# Reading the interface of a minibinder against a methyltransferase

The starting design is a 72-residue minibinder, built largely from strands, that sits against a sheet in a methyltransferase from Phnomibacter ginsenosidimutans. The target sequence may represent just one domain.

Target sequence: MNGTLVIDYLNVHYAEDHFQYQSDTTLNGYHFHVTKWMDENHFYKKIEVEHDDFTEPHVYTEKVAKFSLGDFTDMLAFQGMQITEVFGDYNLGAYDVRHTPRMIMLAKKIRY

Starting binder: EIYFASEFSVLQIPNKKNGKFDYFLFLDDDIKEISEEVFKKLVEGAEKFIFDLETEKDEDVYYYRFSFSLSR

In silico complex, binder last:
């Protein structure tokens, strides 16, 4: 199969510069409270969900590894894929390791 | 052919008013209500070889997390 894989990931350096995030959102009567923090190897997001039907709030923690472009390069090479382009935002501007909000990688299979 | 991959999470919550489920997609900093049809397409479209799937359940609320893995 000949195809292109598009992986949309955060840019670690940019995300570290904007790491403290809280939000409160109400959708369809559900109240979502989100808090973010990080350590050396991961970003974390705590999601707390409240609703009149719940006995108590439901809490979930997501973690996102601080994978670099090099880490994805190695992962994709193990799968027989090669990164062909990297963009830094959803307008497909040039990726900058320090300044763009995203790391959007295009990869193709190089071994069939 | 173009295949898109991003990490995401879905909450599946029983709705006592209609006997169905409400679904919420967490994608980056966005939270969006989605339909059951969209949820099924997201799950069917996930590439198993680069995703880990984690599931948590509490009071019939299901949380699904699709994340990238460097595992072989």
């Amino acid at each position: 199969m000949n195809g292109t894989l598009v992986i949309d990931y955060l840019n670690v350096h940019y995300a570290e510069d904007h790491f403290q995030y809280q939000s409160d959102t109400t959708l369809n009567g559900y109240h979502f409270h989100v808090t973010k923090w990080m350590d050396e190897n991961h970003f974390y997001k705590k999601i707390e969900v409240e609703h009149d039907d719940f006995t108590e709030p439901h809490v979930y923690t997501e973690k996102v590894a601080k994978f670099s472009l090099g880490d994805f390069t190695d992962m994709l090479a193990f799968q027989g894929m090669q990164i062909t382009e990297v963009f830094g935002d959803y307008n497909l501007g040039a990726y900058d390791v320090r300044h763009t909000p995203r790391m959007i990688m295009l990869a193709k299979k190089i071994r069939y | 052919e173009i295949y898109f991959a991003s990490e995401f999470s879905v909450l599946q919550i029983p709705n006592k008013k209609n006997g169905k489920f409400d679904y919420f997609l967490f994608l980056d900093d966005d939270i969006k209500e989605i339909s059951e049809e969209v949820f099924k397409k997201l799950v069917e479209g996930a590439e198993k070889f680069i995703f880990d799937l984690e599931t948590e359940k509490d009071e019939d609320v299901y949380y699904y997390r699709f994340s990238f893995s460097l595992s072989r």

The binder's N-terminal stretch pairs with the target's through backbone hydrogen bonds to target Thr4, Val6 and Asp8. Its middle strands cover a hydrophobic surface around target Leu27, Tyr30 and Phe32. Its last strand passes target Tyr60 and Glu62, and its tail reaches the helical region around target Phe72 and Met75.

All structures and outcomes here come from computational prediction, and none has been tested in the lab. Each candidate makes one or two changes to the current lead, which at first is the starting design.

## 1. Tyr3Gln/Glu33Val

Predicted affinity for the target after Tyr3Gln/Glu33Val is reduced. Binder position 3, on the first strand, keeps its backbone hydrogen bonds to target Thr4 and Val6. On the fourth strand, Glu33 hydrogen-bonds to target Asn28, whereas valine has no polar group to offer and hardly reaches it. That lost bond is a plausible cost, though either change could be responsible. Neither is kept.

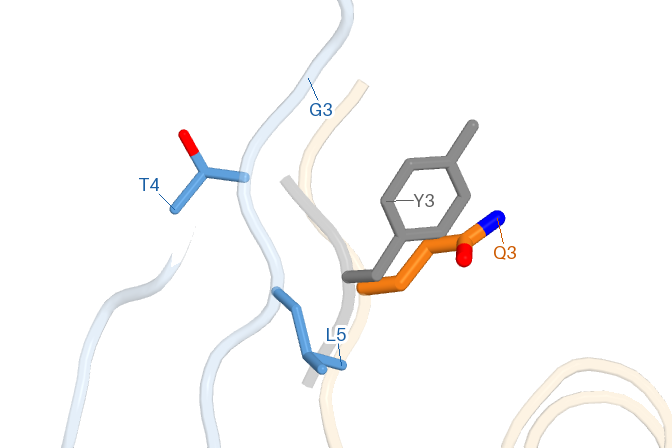
Tyr3Gln beside target Gly3, Thr4 and Leu5, with the old side chain gray, the new one orange and target residues blue. Dashes in these pictures mark polar contacts in a single prediction; the discussion ignores those that don't recur across predictions.

## 2. Glu59Ala/Tyr63Leu

Where Glu59Ala/Tyr63Leu is made, the binder's predicted affinity drops sharply. Alanine at loop position 59 gives up most of the contact with target His58. On the last strand, leucine still rests on target Tyr60 but loses Tyr63's packing and hydrogen bond with target Glu62. Binder Arg65 also loses its salt bridge to that glutamate. Stripping a carboxylate of two partners is likely expensive, and the pair is discarded.

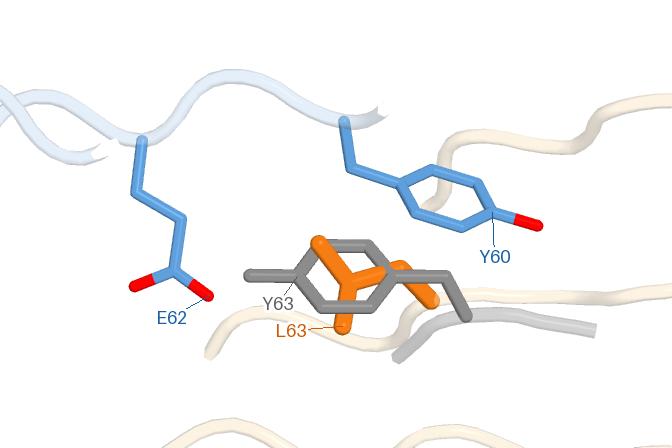
Tyr63Leu with target Tyr60 and Glu62.

## 3. Ile2Asn/Glu59Ser

The computed affinity of the Ile2Asn/Glu59Ser variant comes out behind the current lead. Ile2 only grazes the target, and asparagine adds a hydrogen bond to the backbone of target Thr4. However, binder Glu1 loses its own backbone bond to Thr4, so this looks like a trade. Ser59 meanwhile lets go of target His58 and finds no lasting partner. The lead stands.

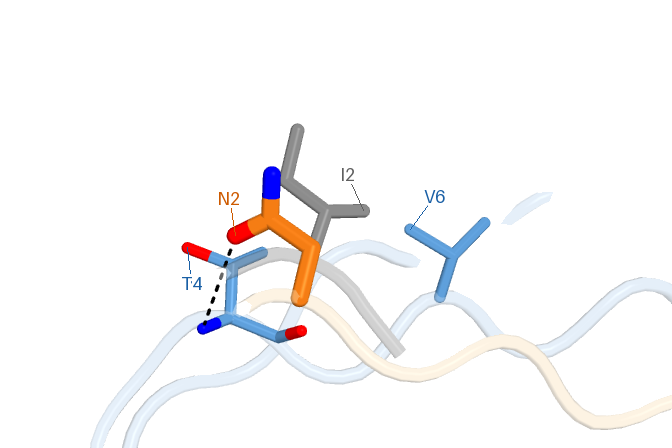
Ile2Asn near target Thr4 and Val6.

## 4. Glu1Val

Predicted affinity after Glu1Val is lower. The binder's first residue holds target Thr4 through its backbone, and valine does the same. Binder Phe49 even gains contact with target Leu5, so the contacts do not explain the decline. Glu1 stays.

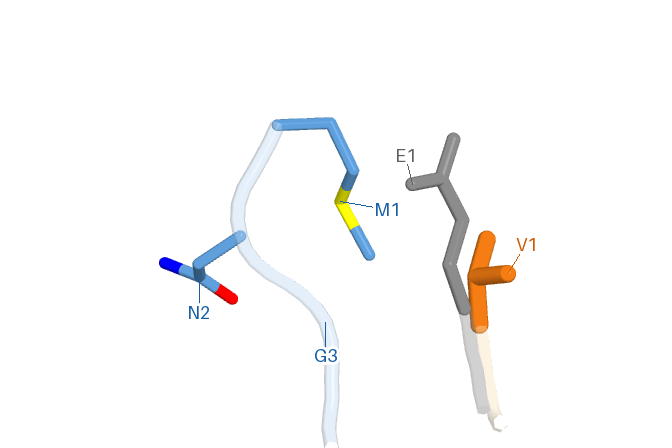
Glu1Val alongside target Met1, Asn2 and Gly3.

## 5. Phe68Tyr

With Phe68Tyr, modelled affinity slips. Phe68, on the binder's last strand, lies against target Ile7, Tyr9 and Phe72. Tyrosine keeps the first two contacts but loses the helix residue Phe72. The only chemical difference is a hydroxyl, which suggests that this greasy patch has little use for extra length or polarity. The change is dropped.

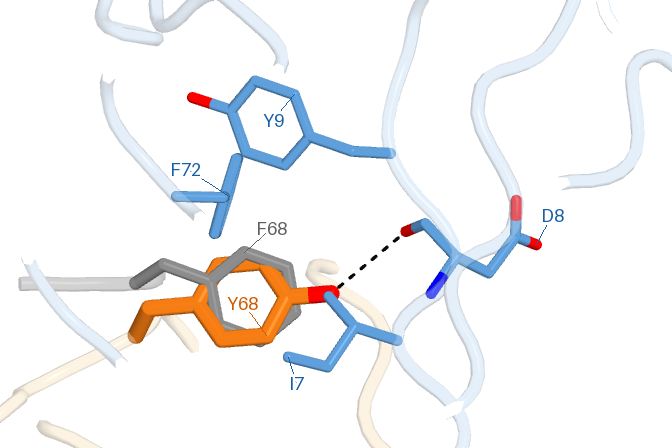
Phe68Tyr among target Ile7, Asp8, Tyr9 and Phe72.

## 6. Arg65Ser

The Arg65Ser variant comes out far behind the current lead in predicted affinity. Arg65 reaches from the last strand to lie along target Glu62 and form a salt bridge with it. Serine is short and neutral, so it supplies neither interaction. As a lone change, this is good evidence that the arginine matters, probably for both reach and charge. Arg65 stays.

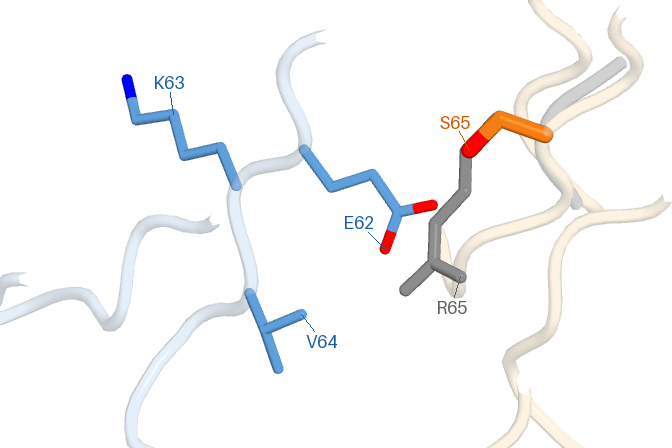
Arg65Ser facing target Glu62, Lys63 and Val64.

## 7. Glu7Gln/Ser69Asn

Computed affinity for the target after Glu7Gln/Ser69Asn is reduced. Both are loop positions with marginal contacts. Gln7 brushes target Asp8 and Lys63 as well as the original Tyr9 and Val64, while Asn69 loses serine's faint contact with target Met75. Elsewhere, binder Ser6 gains a hydrogen bond to target Asp8, and binder Tyr63 stops packing against target Glu62. No clear cause emerges, and neither change is kept.

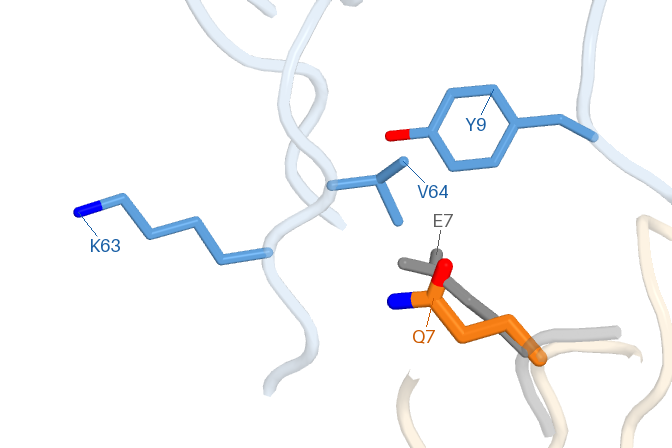
Glu7Gln near target Tyr9, Lys63 and Val64.

## 8. Glu56Leu

Where Glu56Leu is made, predicted affinity is essentially preserved. Binder Glu56, on the fifth strand, leans against target Tyr60, while leucine only skims it. That contact appears to be worth little, and a hydrophobic side chain near a ring does not necessarily pack on it. With no gain, the lead is unchanged.

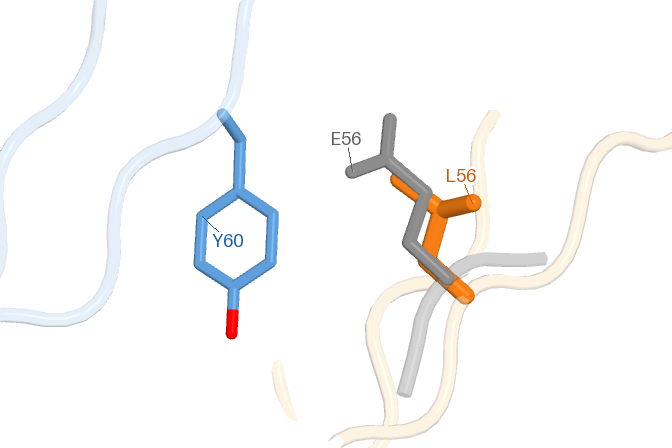
Glu56Leu beside target Tyr60.

## 9. Phe4Trp/Phe24Ile

The modelled affinity of Phe4Trp/Phe24Ile comes out about even with the current lead. Tryptophan on the first strand covers target Val6, as Phe4 does. On the third strand, Phe24 spans target Leu27, Tyr30 and Phe32, but the smaller isoleucine reaches only Phe32. Binder Ile31 also loses target Leu27. Either this patch tolerates thinner coverage or the tryptophan compensates. The pair is not adopted.

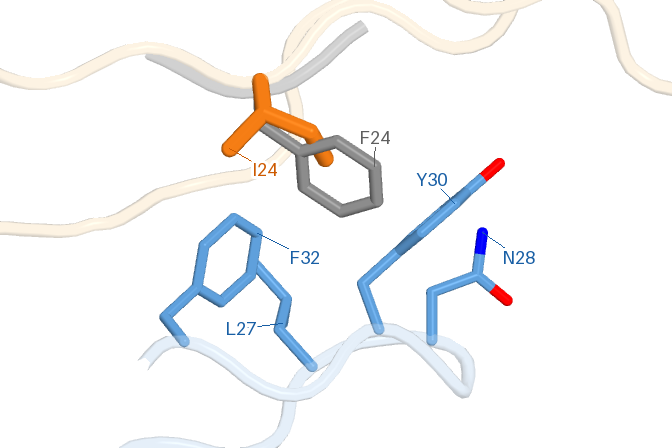
Phe24Ile with target Leu27, Asn28, Tyr30 and Phe32.

## 10. Glu59Arg/Arg65Tyr

Predicted affinity after Glu59Arg/Arg65Tyr is greatly reduced. Arg59 keeps the packing on target His58 and adds hydrogen bonds to it and to the backbone of target Pro57. Tyr65 lies against target Glu62 and bonds to the backbone of target Lys63, but cannot form a salt bridge. Given the Arg65Ser result, the missing charge is the likelier culprit, despite the new hydrogen bonds. Both changes are dropped.

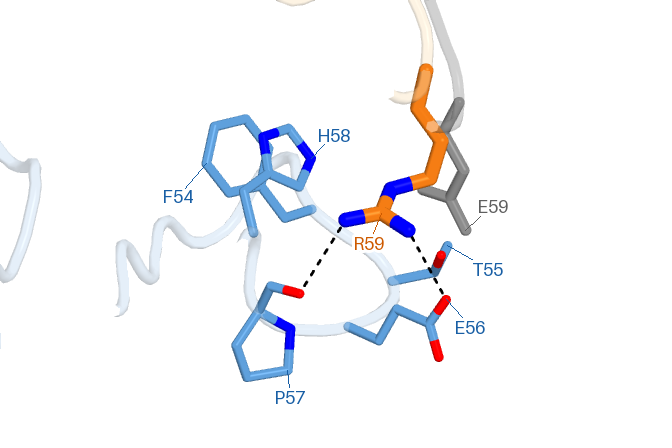
Glu59Arg beside the target segment from Phe54 to His58.

## 11. Phe24Tyr/Phe68Gln

With Phe24Tyr/Phe68Gln, the binder's computed affinity falls steeply. Tyr24 retains phenylalanine's contacts and adds a hydrogen bond to target Asn28, although neighbouring binder Asp22 loses its hold on target Tyr30. Gln68 touches target Phe72 but leaves Ile7 and Tyr9. A polar amide on that hydrophobic patch is a reasonable suspect, in line with Phe68Tyr, but the disturbance around position 24 may contribute. The lead stands.

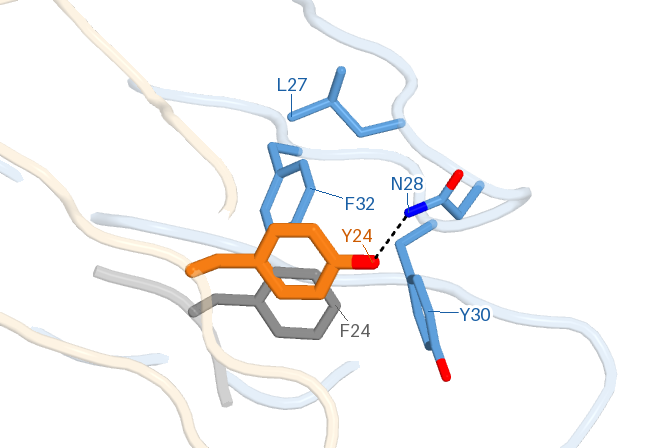
Phe24Tyr against target Leu27, Asn28, Tyr30 and Phe32.

## 12. Ser6Gln/Asp58Phe

The Ser6Gln/Asp58Phe variant comes out ahead of the current lead in predicted affinity. In the loop after the first strand, Ser6 scarcely meets target Asp8, while the longer glutamine lies against it. On the fifth strand, phenylalanine gives up Asp58's hydrogen bond to target His58 but packs on both that residue and target Glu56. Binder Glu59 also gains contact with target Thr55.

Broader packing may help at both sites, as may removing a negative charge near the target's Glu56. The two contributions cannot be separated, and both changes go into the new lead.

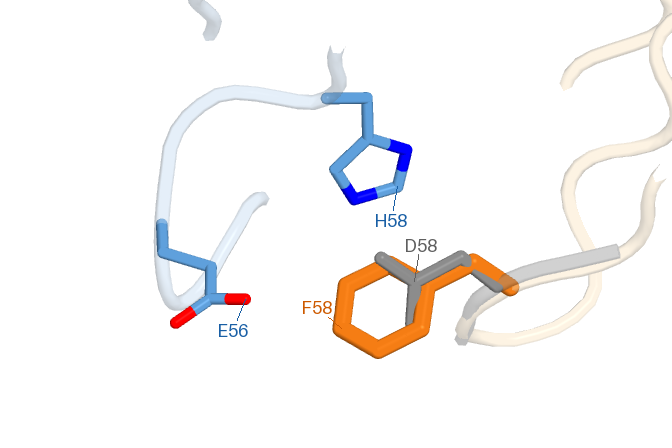
Asp58Phe with target Glu56 and His58.

## 13. Phe68Leu

Predicted affinity for the target after Phe68Leu is improved. Leucine keeps target Tyr9 and Phe72 but releases Ile7, which binder Ala5 now contacts. Binder Leu70 also shifts its packing from target Phe67 to Phe72. One reading is that a smaller, still nonpolar side chain lets its neighbours settle more closely around the patch. Leu68 joins Gln6 and Phe58 in the current lead.

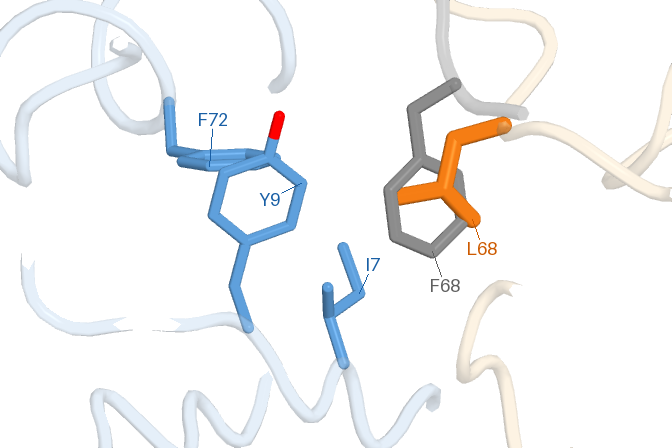
Phe68Leu against target Ile7, Tyr9 and Phe72.

## 14. Ile31Gly/Leu68Ile

Where Ile31Gly/Leu68Ile is made, modelled affinity drops a long way. Ile31 covers target Leu27 and Phe32 from the fourth strand. Glycine removes nearly all of that contact and probably loosens the strand, and nearby binder Asp29 loses its salt bridge to target Lys36. Ile68, which branches closer to the backbone than leucine, keeps target Tyr9 but misses Phe72. Either loss could matter, and neither change is kept.

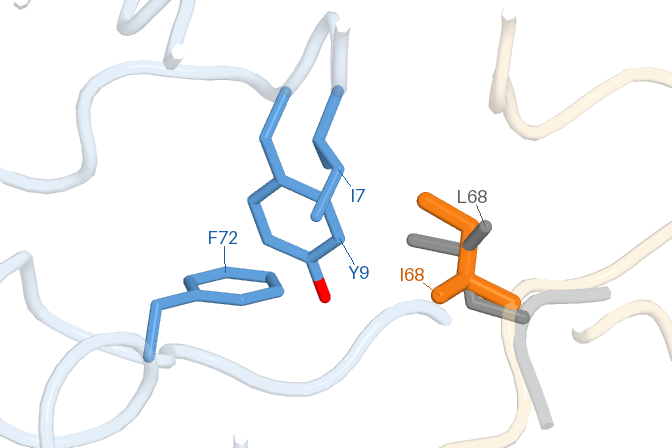
Leu68Ile near target Ile7, Tyr9 and Phe72.

## 15. Ile2Met/Tyr3Leu

The computed affinity of Ile2Met/Tyr3Leu comes out well behind the current lead. Met2 packs on target Val6, which isoleucine only brushes. Leu3 keeps both the backbone pairing and the contact with target Met1 that Tyr3 makes in this lead. Binder Ala5 loses target Ile7, but the contacts hardly account for so large a fall. The pair is discarded.

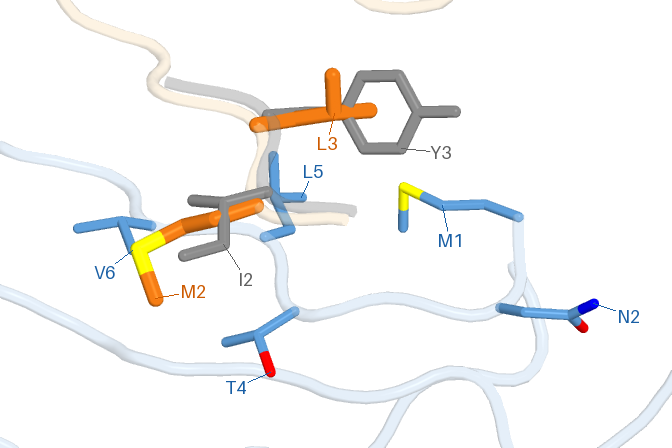
Ile2Met/Tyr3Leu along target Met1, Asn2, Thr4, Leu5 and Val6.

## 16. Tyr3Asp

Predicted affinity after Tyr3Asp is much lower. The backbone bonds to target Thr4 and Val6 survive, but both position 3 and binder Phe49 lose target Met1, and binder Ala5 loses target Ile7. Aspartate is short, charged and generally a poor strand former. Since the glutamine and leucine candidates also fell behind, albeit with second changes, the aromatic ring may help organise this edge. Tyr3 stays.

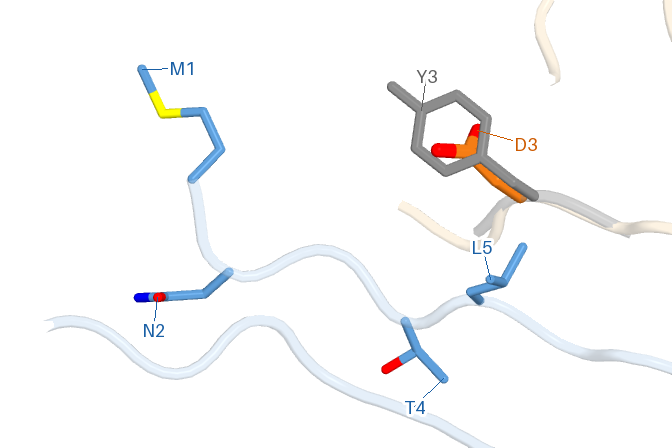
Tyr3Asp beside target Met1, Asn2, Thr4 and Leu5.

## 17. Phe4Gln/Ser71Asp

With Phe4Gln/Ser71Asp, the binder's expected affinity declines sharply. Gln4 still meets target Val6, though with a polar side chain in place of a ring. In the binder's tail, aspartate at position 71 skims target Met75 and Gln79 as serine does, and now Phe78 too. Packing is lost between binder Ala5, Ile50 and Leu68 and target Ile7, Leu5 and Phe72, respectively. Added polarity near these hydrophobic residues may be the cause, but neither change is tested alone. Both are dropped.

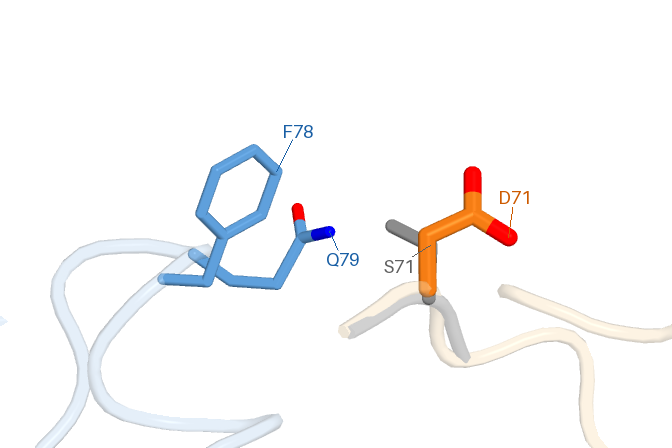
Ser71Asp near target Phe78 and Gln79.

## What this target wants from a binder

The best design overall is candidate 13, which carries Ser6Gln/Asp58Phe/Phe68Leu. It is predicted to bind better than the starting design, with a confidently modelled interface.

Final binder: EIYFAQEFSVLQIPNKKNGKFDYFLFLDDDIKEISEEVFKKLVEGAEKFIFDLETEKFEDVYYYRFSLSLSR

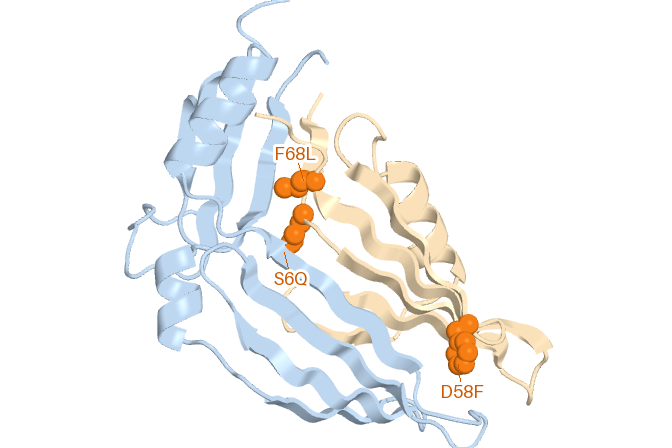
The final complex, with the target pale blue, the binder pale orange and side chains that differ from the start shown as orange spheres.

The predictions favor keeping the backbone pairing of binder residues 1, 3 and 5 with the target's N-terminal strand, with tyrosine at 3 and probably an aromatic at 4. They also favor binder Arg65 against target Glu62, supported by the hydroxyl of binder Tyr63. Every candidate that breaks this salt bridge falls far behind.

At binder position 68, leucine does best against target Tyr9 and Phe72, ahead of the bulkier rings. Binder Gln6 and Phe58 are favored as a pair, packing on target Asp8 and on target Glu56 and His58. Hydrophobic cover from binder positions 24, 26 and 31 over the surface around target Phe32 looks worth keeping, although 24 may accept a smaller side chain and 26 is untested.

The predictions argue against aspartate at binder position 3 and, less directly, against glycine at 31 or polar side chains at 4 and 68. They also give no reason to trade nonpolar packing or the Arg65 salt bridge for extra hydrogen bonds.